Side-chain chemistry of a minibinder against a probable bacterial transcriptional regulator

A site made of short helical stretches and loops poses a mixed chemical problem: a binder has to cover nonpolar surface while compensating polar groups for the water it displaces. Here the site belonged to a probable transcriptional regulator from bacteria, and the binder was an 84-residue helical miniprotein. All structures and binding effects below were predicted by computation, and none was measured in a laboratory.

Target sequence: MSDRGRPRTFDRTAALRRAMELFWAKGYGGTSIAELTTAMGINSPSLYAAFGSKEALFLEATEYYTQAEGTEIWAALDEAPTACQAIENFLRRTAKAYSQTDRPQGCLIALGALHEDSSSGAICTDLRRRRAENLTTLRKRLERGVAEGELPADFDCDAVATFYATVQHGMSIQARDGASCLALMATVAGAMAAWQVLAGPDRA

Starting binder: MSRSLAERILALFDEIANDPEDQEPGSPSDRRHIRRAERLYAEIREKVARGEADEEERELHERLRNYLRAARKDRAEAERRARQ

Each mutant was built on, and compared with, the best design so far, called the incumbent. All mutations were in the binder.

Pro20→Glu/Arg75→Leu changed a loop proline that grazed target Arg8 and a helix 3 arginine with no stable target contact. The mutant's predicted engagement with the target intensified, and it became the incumbent. Glu20 only brushed target Thr9, and Leu75 found no lasting partner. An acid near target Arg8 may have been electrostatically favorable, but the contacts explained little, and neither mutation could be credited alone.

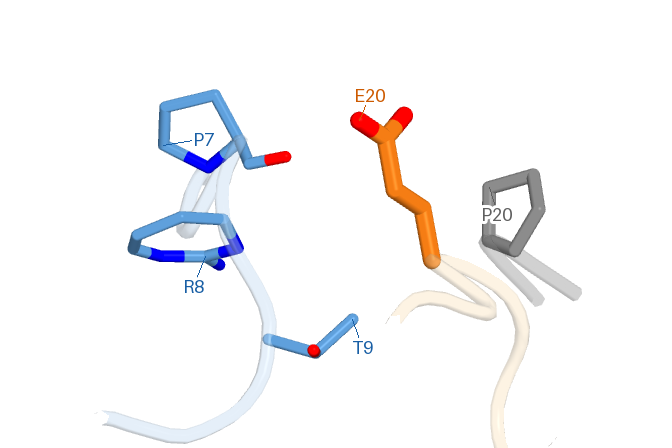
Pro20→Glu beside target Pro7, Arg8 and Thr9, with the old side chain gray, the new one orange and target residues blue. Only one of the repeated predictions is pictured each time, with dashes for its possible hydrogen bonds; the text follows the consensus of the predictions, so the two can differ.

Ala71→Ser added a hydroxyl to a helix 3 residue resting on target Pro45. Its computed effect on binding was neutral, and the incumbent stayed. Ser71 lay against the same proline, suggesting that either small side chain could serve.

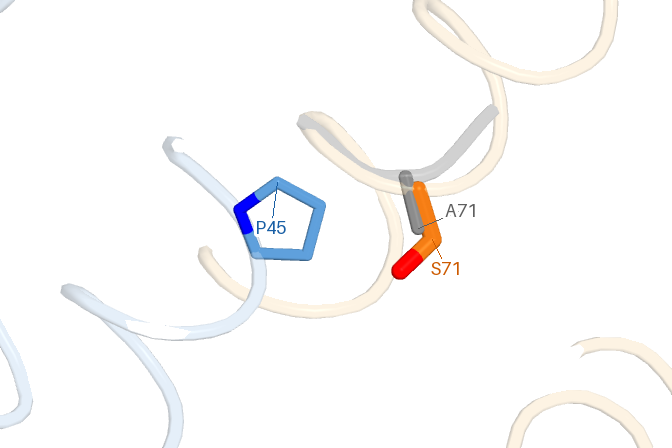
Ala71→Ser beside target Pro45.

Asp22→Gly removed a loop side chain that had no consistent contact with the target. With this mutation the target was predicted to be held more tightly, and it was carried forward. Gly22 itself only skimmed target Asn43, but neighboring binder Gln23 gained hydrogen bonds to that residue, while binder Tyr67 lost contact with target Ala49. Glycine allows backbone angles that other residues disfavor, which probably let the loop bring Gln23 into position.

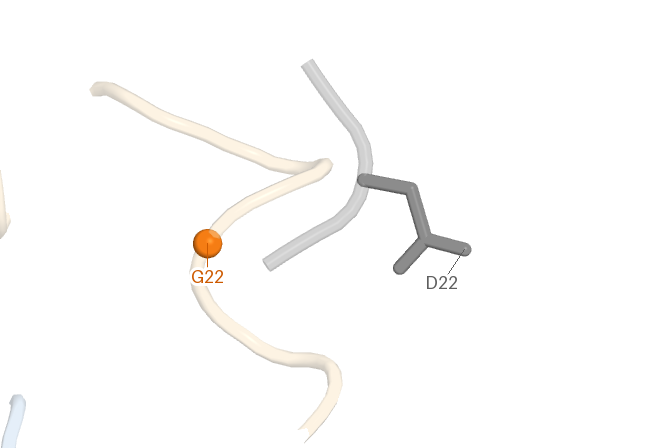
Asp22→Gly, with the old binder laid onto the new pose and no target residue near enough to draw.

Glu21→Tyr/Arg63→Leu replaced a loop residue without a regular partner and a helix 3 arginine that hydrogen-bonded to the backbone of target Ala49 and Ala50 and leaned on target Gly52. Introducing the pair lowered predicted binding sharply, and it was dropped. No reliable binding arrangement emerged. Carbonyl oxygens near the end of a helix are good partners for arginine, and leucine's side chain cannot donate hydrogen bonds, so position 63 was the likelier cause.

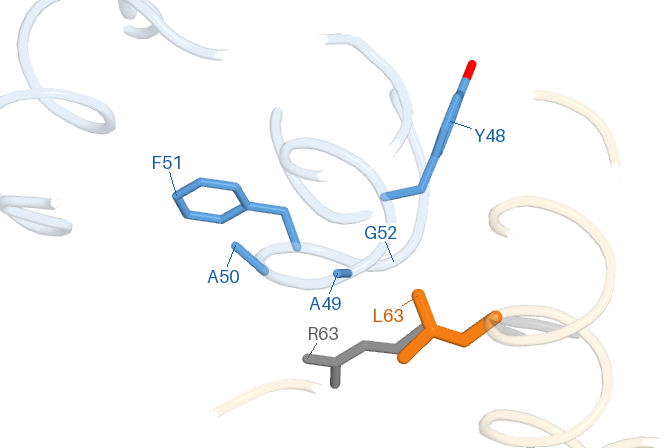
Arg63→Leu laid onto the earlier design's pose, with target Tyr48, Ala49, Ala50, Phe51 and Gly52.

Ala70→Met/Asp74→Pro altered helix 3, where the alanine sat against target Ser44, Pro45 and Tyr48 and the aspartate against target Pro45. When the pair was modeled, the complex was strongly destabilized, and the incumbent stood. Met70 no longer touched target Ser44 and Pro74 made no steady contact, although binder Asn18 reached target Thr9. Methionine may have been too long for a close fit, and proline, which lacks a backbone amide hydrogen, may have disturbed the helix.

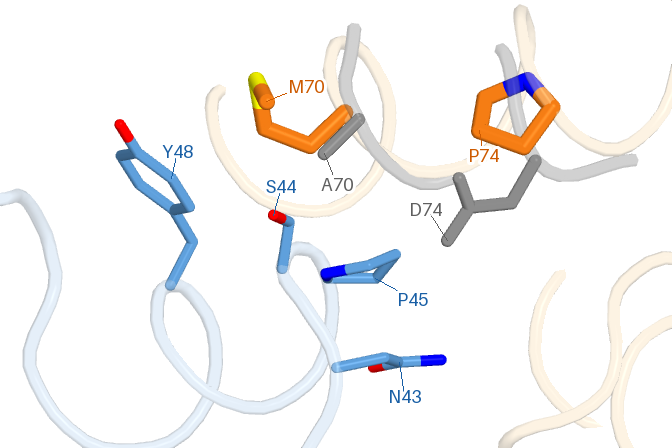
Ala70→Met/Asp74→Pro with target Asn43, Ser44, Pro45 and Tyr48.

Gln23→Tyr/Ala71→Ile exchanged the loop glutamine, hydrogen-bonded to target Asn43 and Ser46, and the alanine on target Pro45. Modeled engagement faded markedly, so neither mutation was kept. Both new side chains met target Pro45, but the binder shifted: its Ala17 left target Phe10, and its Arg63 lost target Ala50 and Gly52. New contacts, including those of binder Ile16 with target Asn43 and Pro45, apparently did not compensate. Lost loop hydrogen bonds or crowding at the proline could each have been responsible.

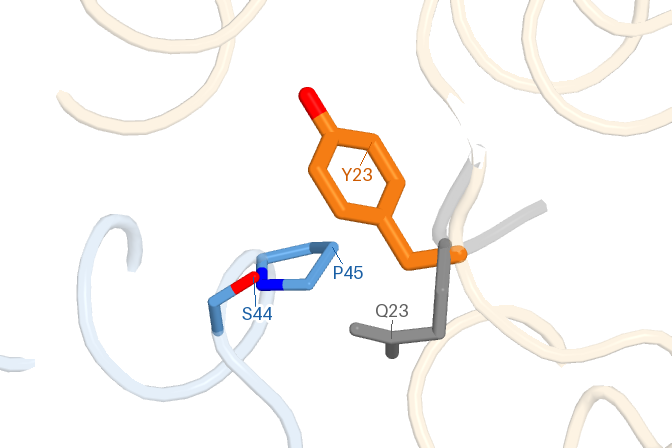
Gln23→Tyr with target Ser44 and Pro45, the old binder laid onto the new pose.

Arg63→Val changed only the arginine that bonded to the backbone of target Ala49 and Ala50. Judged against the incumbent, the effect was a large reduction in predicted binding, and the mutant was set aside. It could not be placed on the target with confidence. This isolated position 63, where a short nonpolar side chain presumably lacked both the reach and the donor groups of arginine.

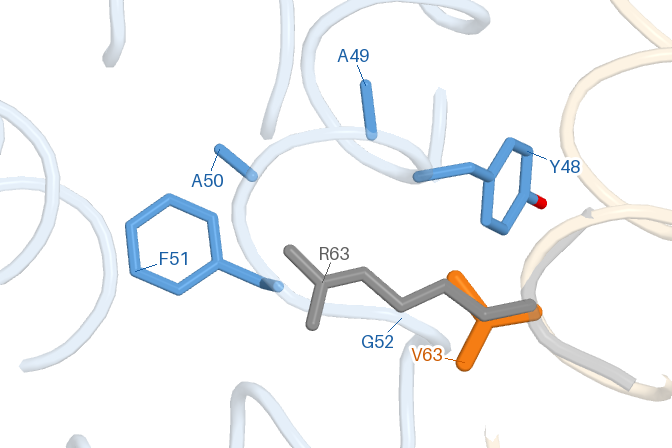
Arg63→Val laid onto the earlier design's pose, with target residues Tyr48 through Gly52.

Asp74→Pro, by itself, replaced the aspartate lying against target Pro45. The target was expected to be held more weakly, and the aspartate was retained. Pro74 lost that contact and binder Gln23 lost its hydrogen bond to target Ser46, though binder Asn18 gained one to the backbone of target Phe10. Local backbone distortion was a plausible cause. The penalty was smaller than for Ala70→Met/Asp74→Pro, implying that methionine had added a cost in that pair.

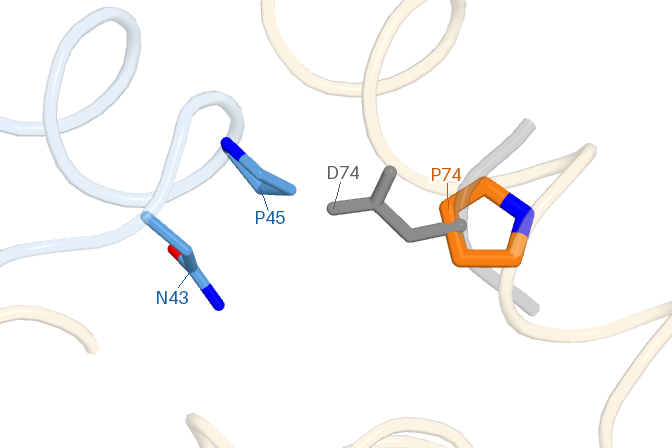
Asp74→Pro with target Asn43 and Pro45.

Ala17→Val enlarged a helix 1 residue that touched target Phe10. Introducing it raised computed binding, and this mutant became the incumbent. Val17 contacted target Phe10, Ser46 and Ala50, and its backbone hydrogen-bonded to target Arg8. Binder Asn18 gained hydrogen bonds to the backbone of target Arg8 and Phe10, and binder Gln23 settled against target Arg8. The added methyl groups probably filled spare room between the target's loop and helix, helping the nearby backbones line up.

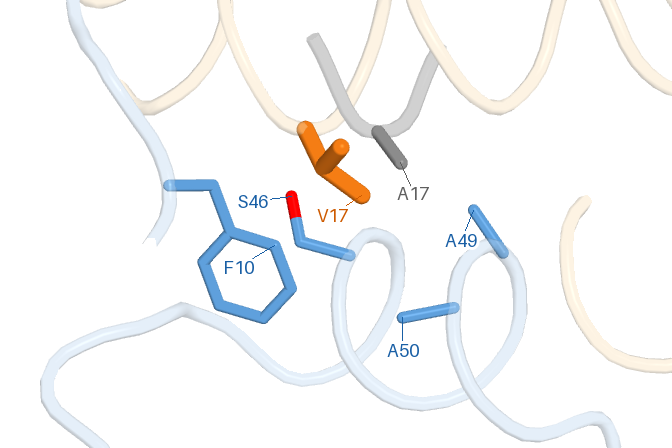
Ala17→Val with target Phe10, Ser46, Ala49 and Ala50.

Gln23→Met/Arg63→Ala replaced the glutamine that engaged target Arg8, Asn43 and Ser46 and the arginine that engaged target Ala49, Ala50 and Gly52. In the model the complex was destabilized, and the incumbent remained. The binder sat differently, with Met23 lacking a stable partner and Ala63 touching target Tyr48 and bonding through its backbone to target Ser44. Removing both polar side chains likely cost the hydrogen bonds that had set the earlier orientation.

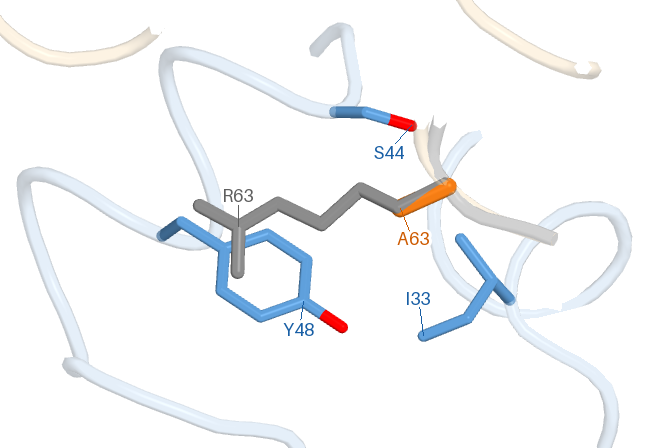
Arg63→Ala with target Ile33, Ser44 and Tyr48, the old binder laid onto the new pose.

Arg63→Tyr/Ala71→Tyr put aromatic rings in place of the arginine at the target's helix end and the alanine on target Pro45. Predicted engagement fell steeply, and the pair was discarded. With no dependable structure of the complex, lost hydrogen bonds at position 63 and excess bulk at position 71 were both possible explanations.

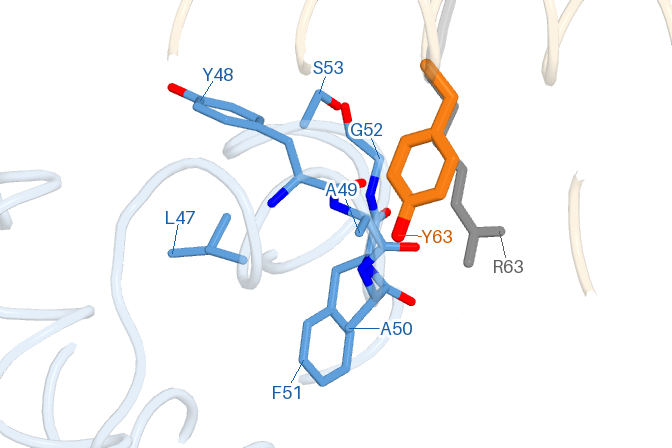
Arg63→Tyr laid onto the earlier design's pose, with target residues Leu47 through Ser53.

Ile16→Val/Glu20→Gln shortened a helix 1 residue on target Ala49 and neutralized the glutamate, which by then rested on target Arg8. The modeled effect on binding was neutral, leaving the incumbent in place. Val16 still reached target Ala49, while Gln20 only grazed target Arg6 and Arg8. Binder Asn18 and Gln23 also lost their contacts with target Arg8, suggesting that neither these nor the charge at position 20 were essential.

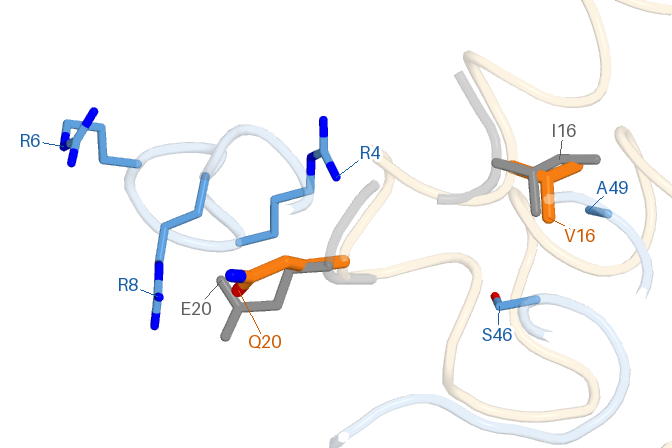
Ile16→Val/Glu20→Gln with target Arg4, Arg6, Arg8, Ser46 and Ala49.

Phe13→Ser/Tyr67→Pro removed a helix 1 ring lying on target Ala49 and a helix 3 ring lying on target Pro45. The target was predicted to be held far more weakly, and both rings were kept. The mutant had no well-defined placement. Lost nonpolar packing or a proline disrupting helix 3 could have accounted for this, but the two were not separated.

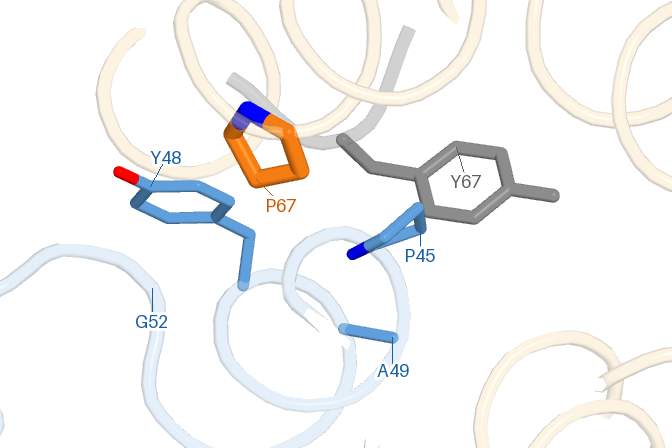
Tyr67→Pro laid onto the earlier design's pose, with target Pro45, Tyr48, Ala49 and Gly52.

Glu21→Ala trimmed a loop residue in marginal contact with target Gly5. Introducing it left computed binding essentially intact, and the incumbent was unchanged. Ala21 had no persistent partner, and binder Gln23 slipped off target Arg8. The glutamate seemed to contribute little.

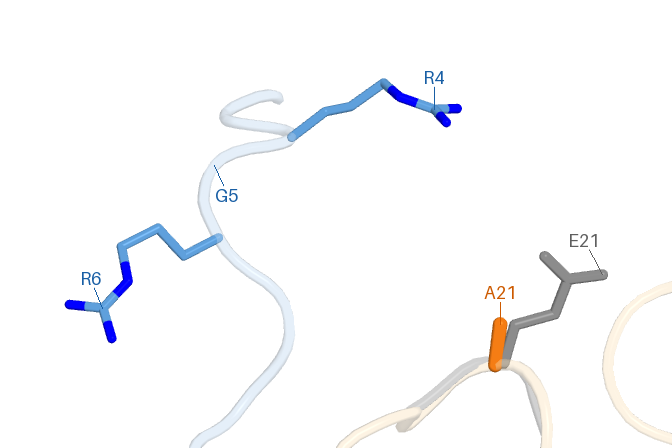
Glu21→Ala with target Arg4, Gly5 and Arg6.

Arg63→Tyr, now alone, replaced the arginine spanning target Ala49, Ala50 and Gly52. When it was modeled, the complex was severely destabilized, and arginine stayed. No trustworthy binding geometry was found. Tyrosine's hydroxyl can donate a hydrogen bond, but on a rigid, uncharged ring it apparently could not stand in for the guanidinium group. The earlier Arg63→Tyr/Ala71→Tyr result therefore said little about position 71.

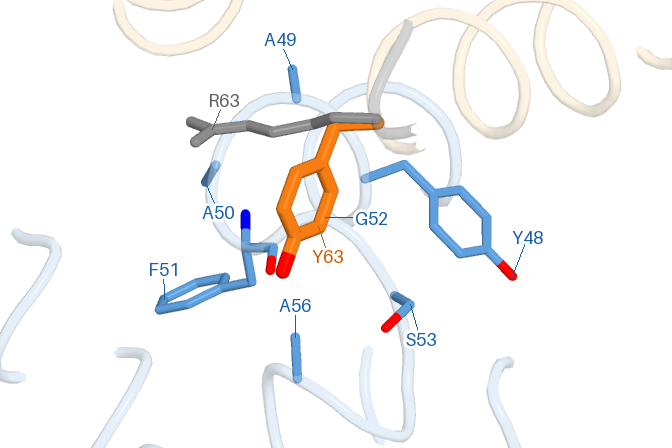
Arg63→Tyr laid onto the earlier design's pose, with target Tyr48 through Ser53 and Ala56.

Ala70→Tyr/Asp74→Val changed the alanine nestled against target Ser44, Pro45 and Tyr48, and an aspartate that now only brushed target Pro45. Predicted engagement faded, and the mutant was not adopted. Tyr70 touched only target Tyr48, while Val74 lay on target Pro45. Binder Ile16 moved from target Ala49 to Ser46, and binder Glu20 came off target Arg8. The large ring may have propped the surfaces apart, although valine's share was unknown.

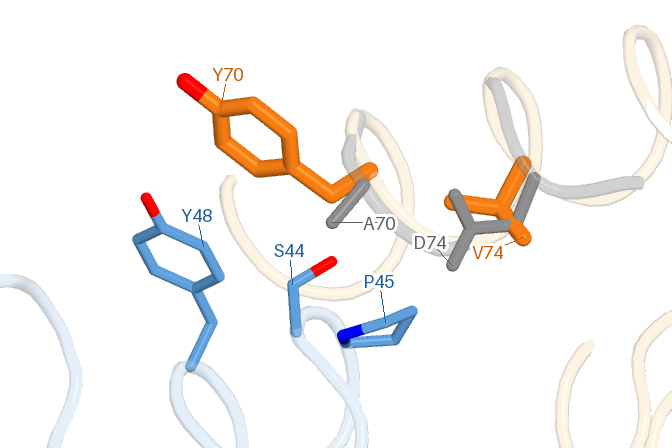
Ala70→Tyr/Asp74→Val with target Ser44, Pro45 and Tyr48.

Ile16→Trp/Ala71→Phe enlarged the residues facing target Ala49 and Pro45, respectively. The computed effect was a large reduction in binding, and the incumbent held. The binder's position on the target became uncertain. Both original side chains already reached the target, so either ring may have lacked room.

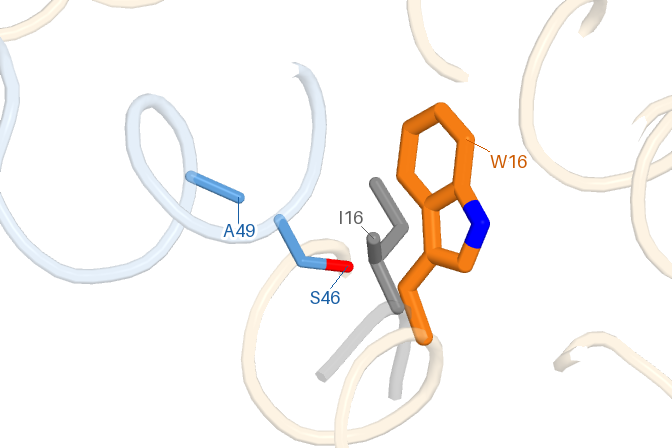
Ile16→Trp laid onto the earlier design's pose, with target Ser46 and Ala49.

Phe13→Met/Arg63→Met substituted flexible nonpolar chains for the ring on target Ala49 and the arginine bonded to the target backbone. The target was expected to be held much more weakly, and the pair was rejected. No convincing complex was obtained. Methionine has much of arginine's length but none of its side-chain donors, which fitted the other results at position 63, though losing Phe13 may also have mattered.

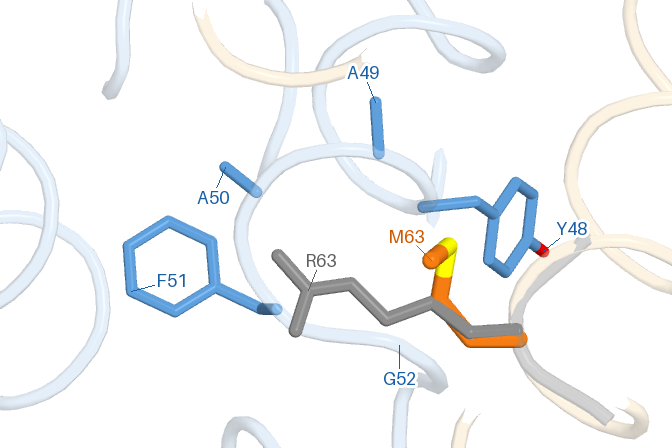
Arg63→Met laid onto the earlier design's pose, with target residues Tyr48 through Gly52.

The best design overall carried Ala17→Val/Pro20→Glu/Asp22→Gly/Arg75→Leu. It was predicted to bind far better than the starting binder, and its interface was modeled with confidence.

Final binder: MSRSLAERILALFDEIVNDEEGQEPGSPSDRRHIRRAERLYAEIREKVARGEADEEERELHERLRNYLRAARKDLAEAERRARQ

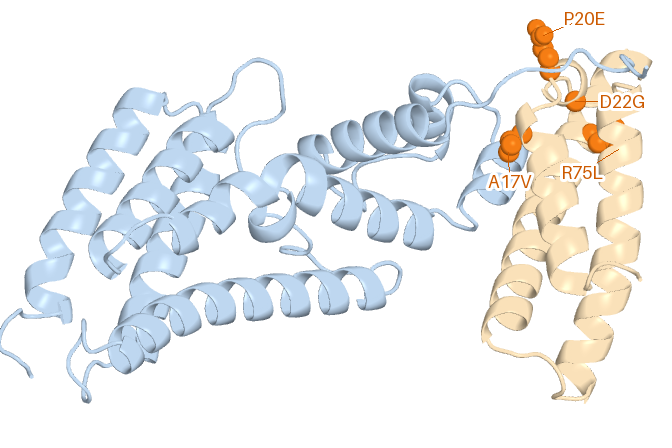
The whole final complex, with the target pale blue, the binder pale orange and side chains that differ from the start as orange spheres.

The predictions favored a binder that fitted closely over target Pro45, Tyr48 and Ala49 and hydrogen-bonded to the target backbone on either side. The clearest preference was for arginine at binder position 63, reaching the backbone of target Ala49 and Ala50, since every mutant without it fared worse. On helix 1, valine was preferred to alanine at position 17, against target Phe10, Ser46 and Ala50, while Phe13 and either isoleucine or valine at position 16 covered target Ala49. In the binder's loop, glycine was favored at position 22, with Gln23 bonding to target Asn43 and Ser46. Binder Asn18 and Asn66 added hydrogen bonds to the target backbone but were never varied.

On helix 3, the favored designs presented Tyr67, Ala70 and a small residue, alanine or serine, at position 71 to target Pro45. Binder positions 20 and 21 tolerated glutamine and alanine, respectively. The predictions disfavored replacing Arg63 and placing proline at position 74. On the weaker evidence of paired mutations, they also argued against losing binder Phe13 or Gln23, proline at position 67, and bulky side chains at positions 16, 70 and 71.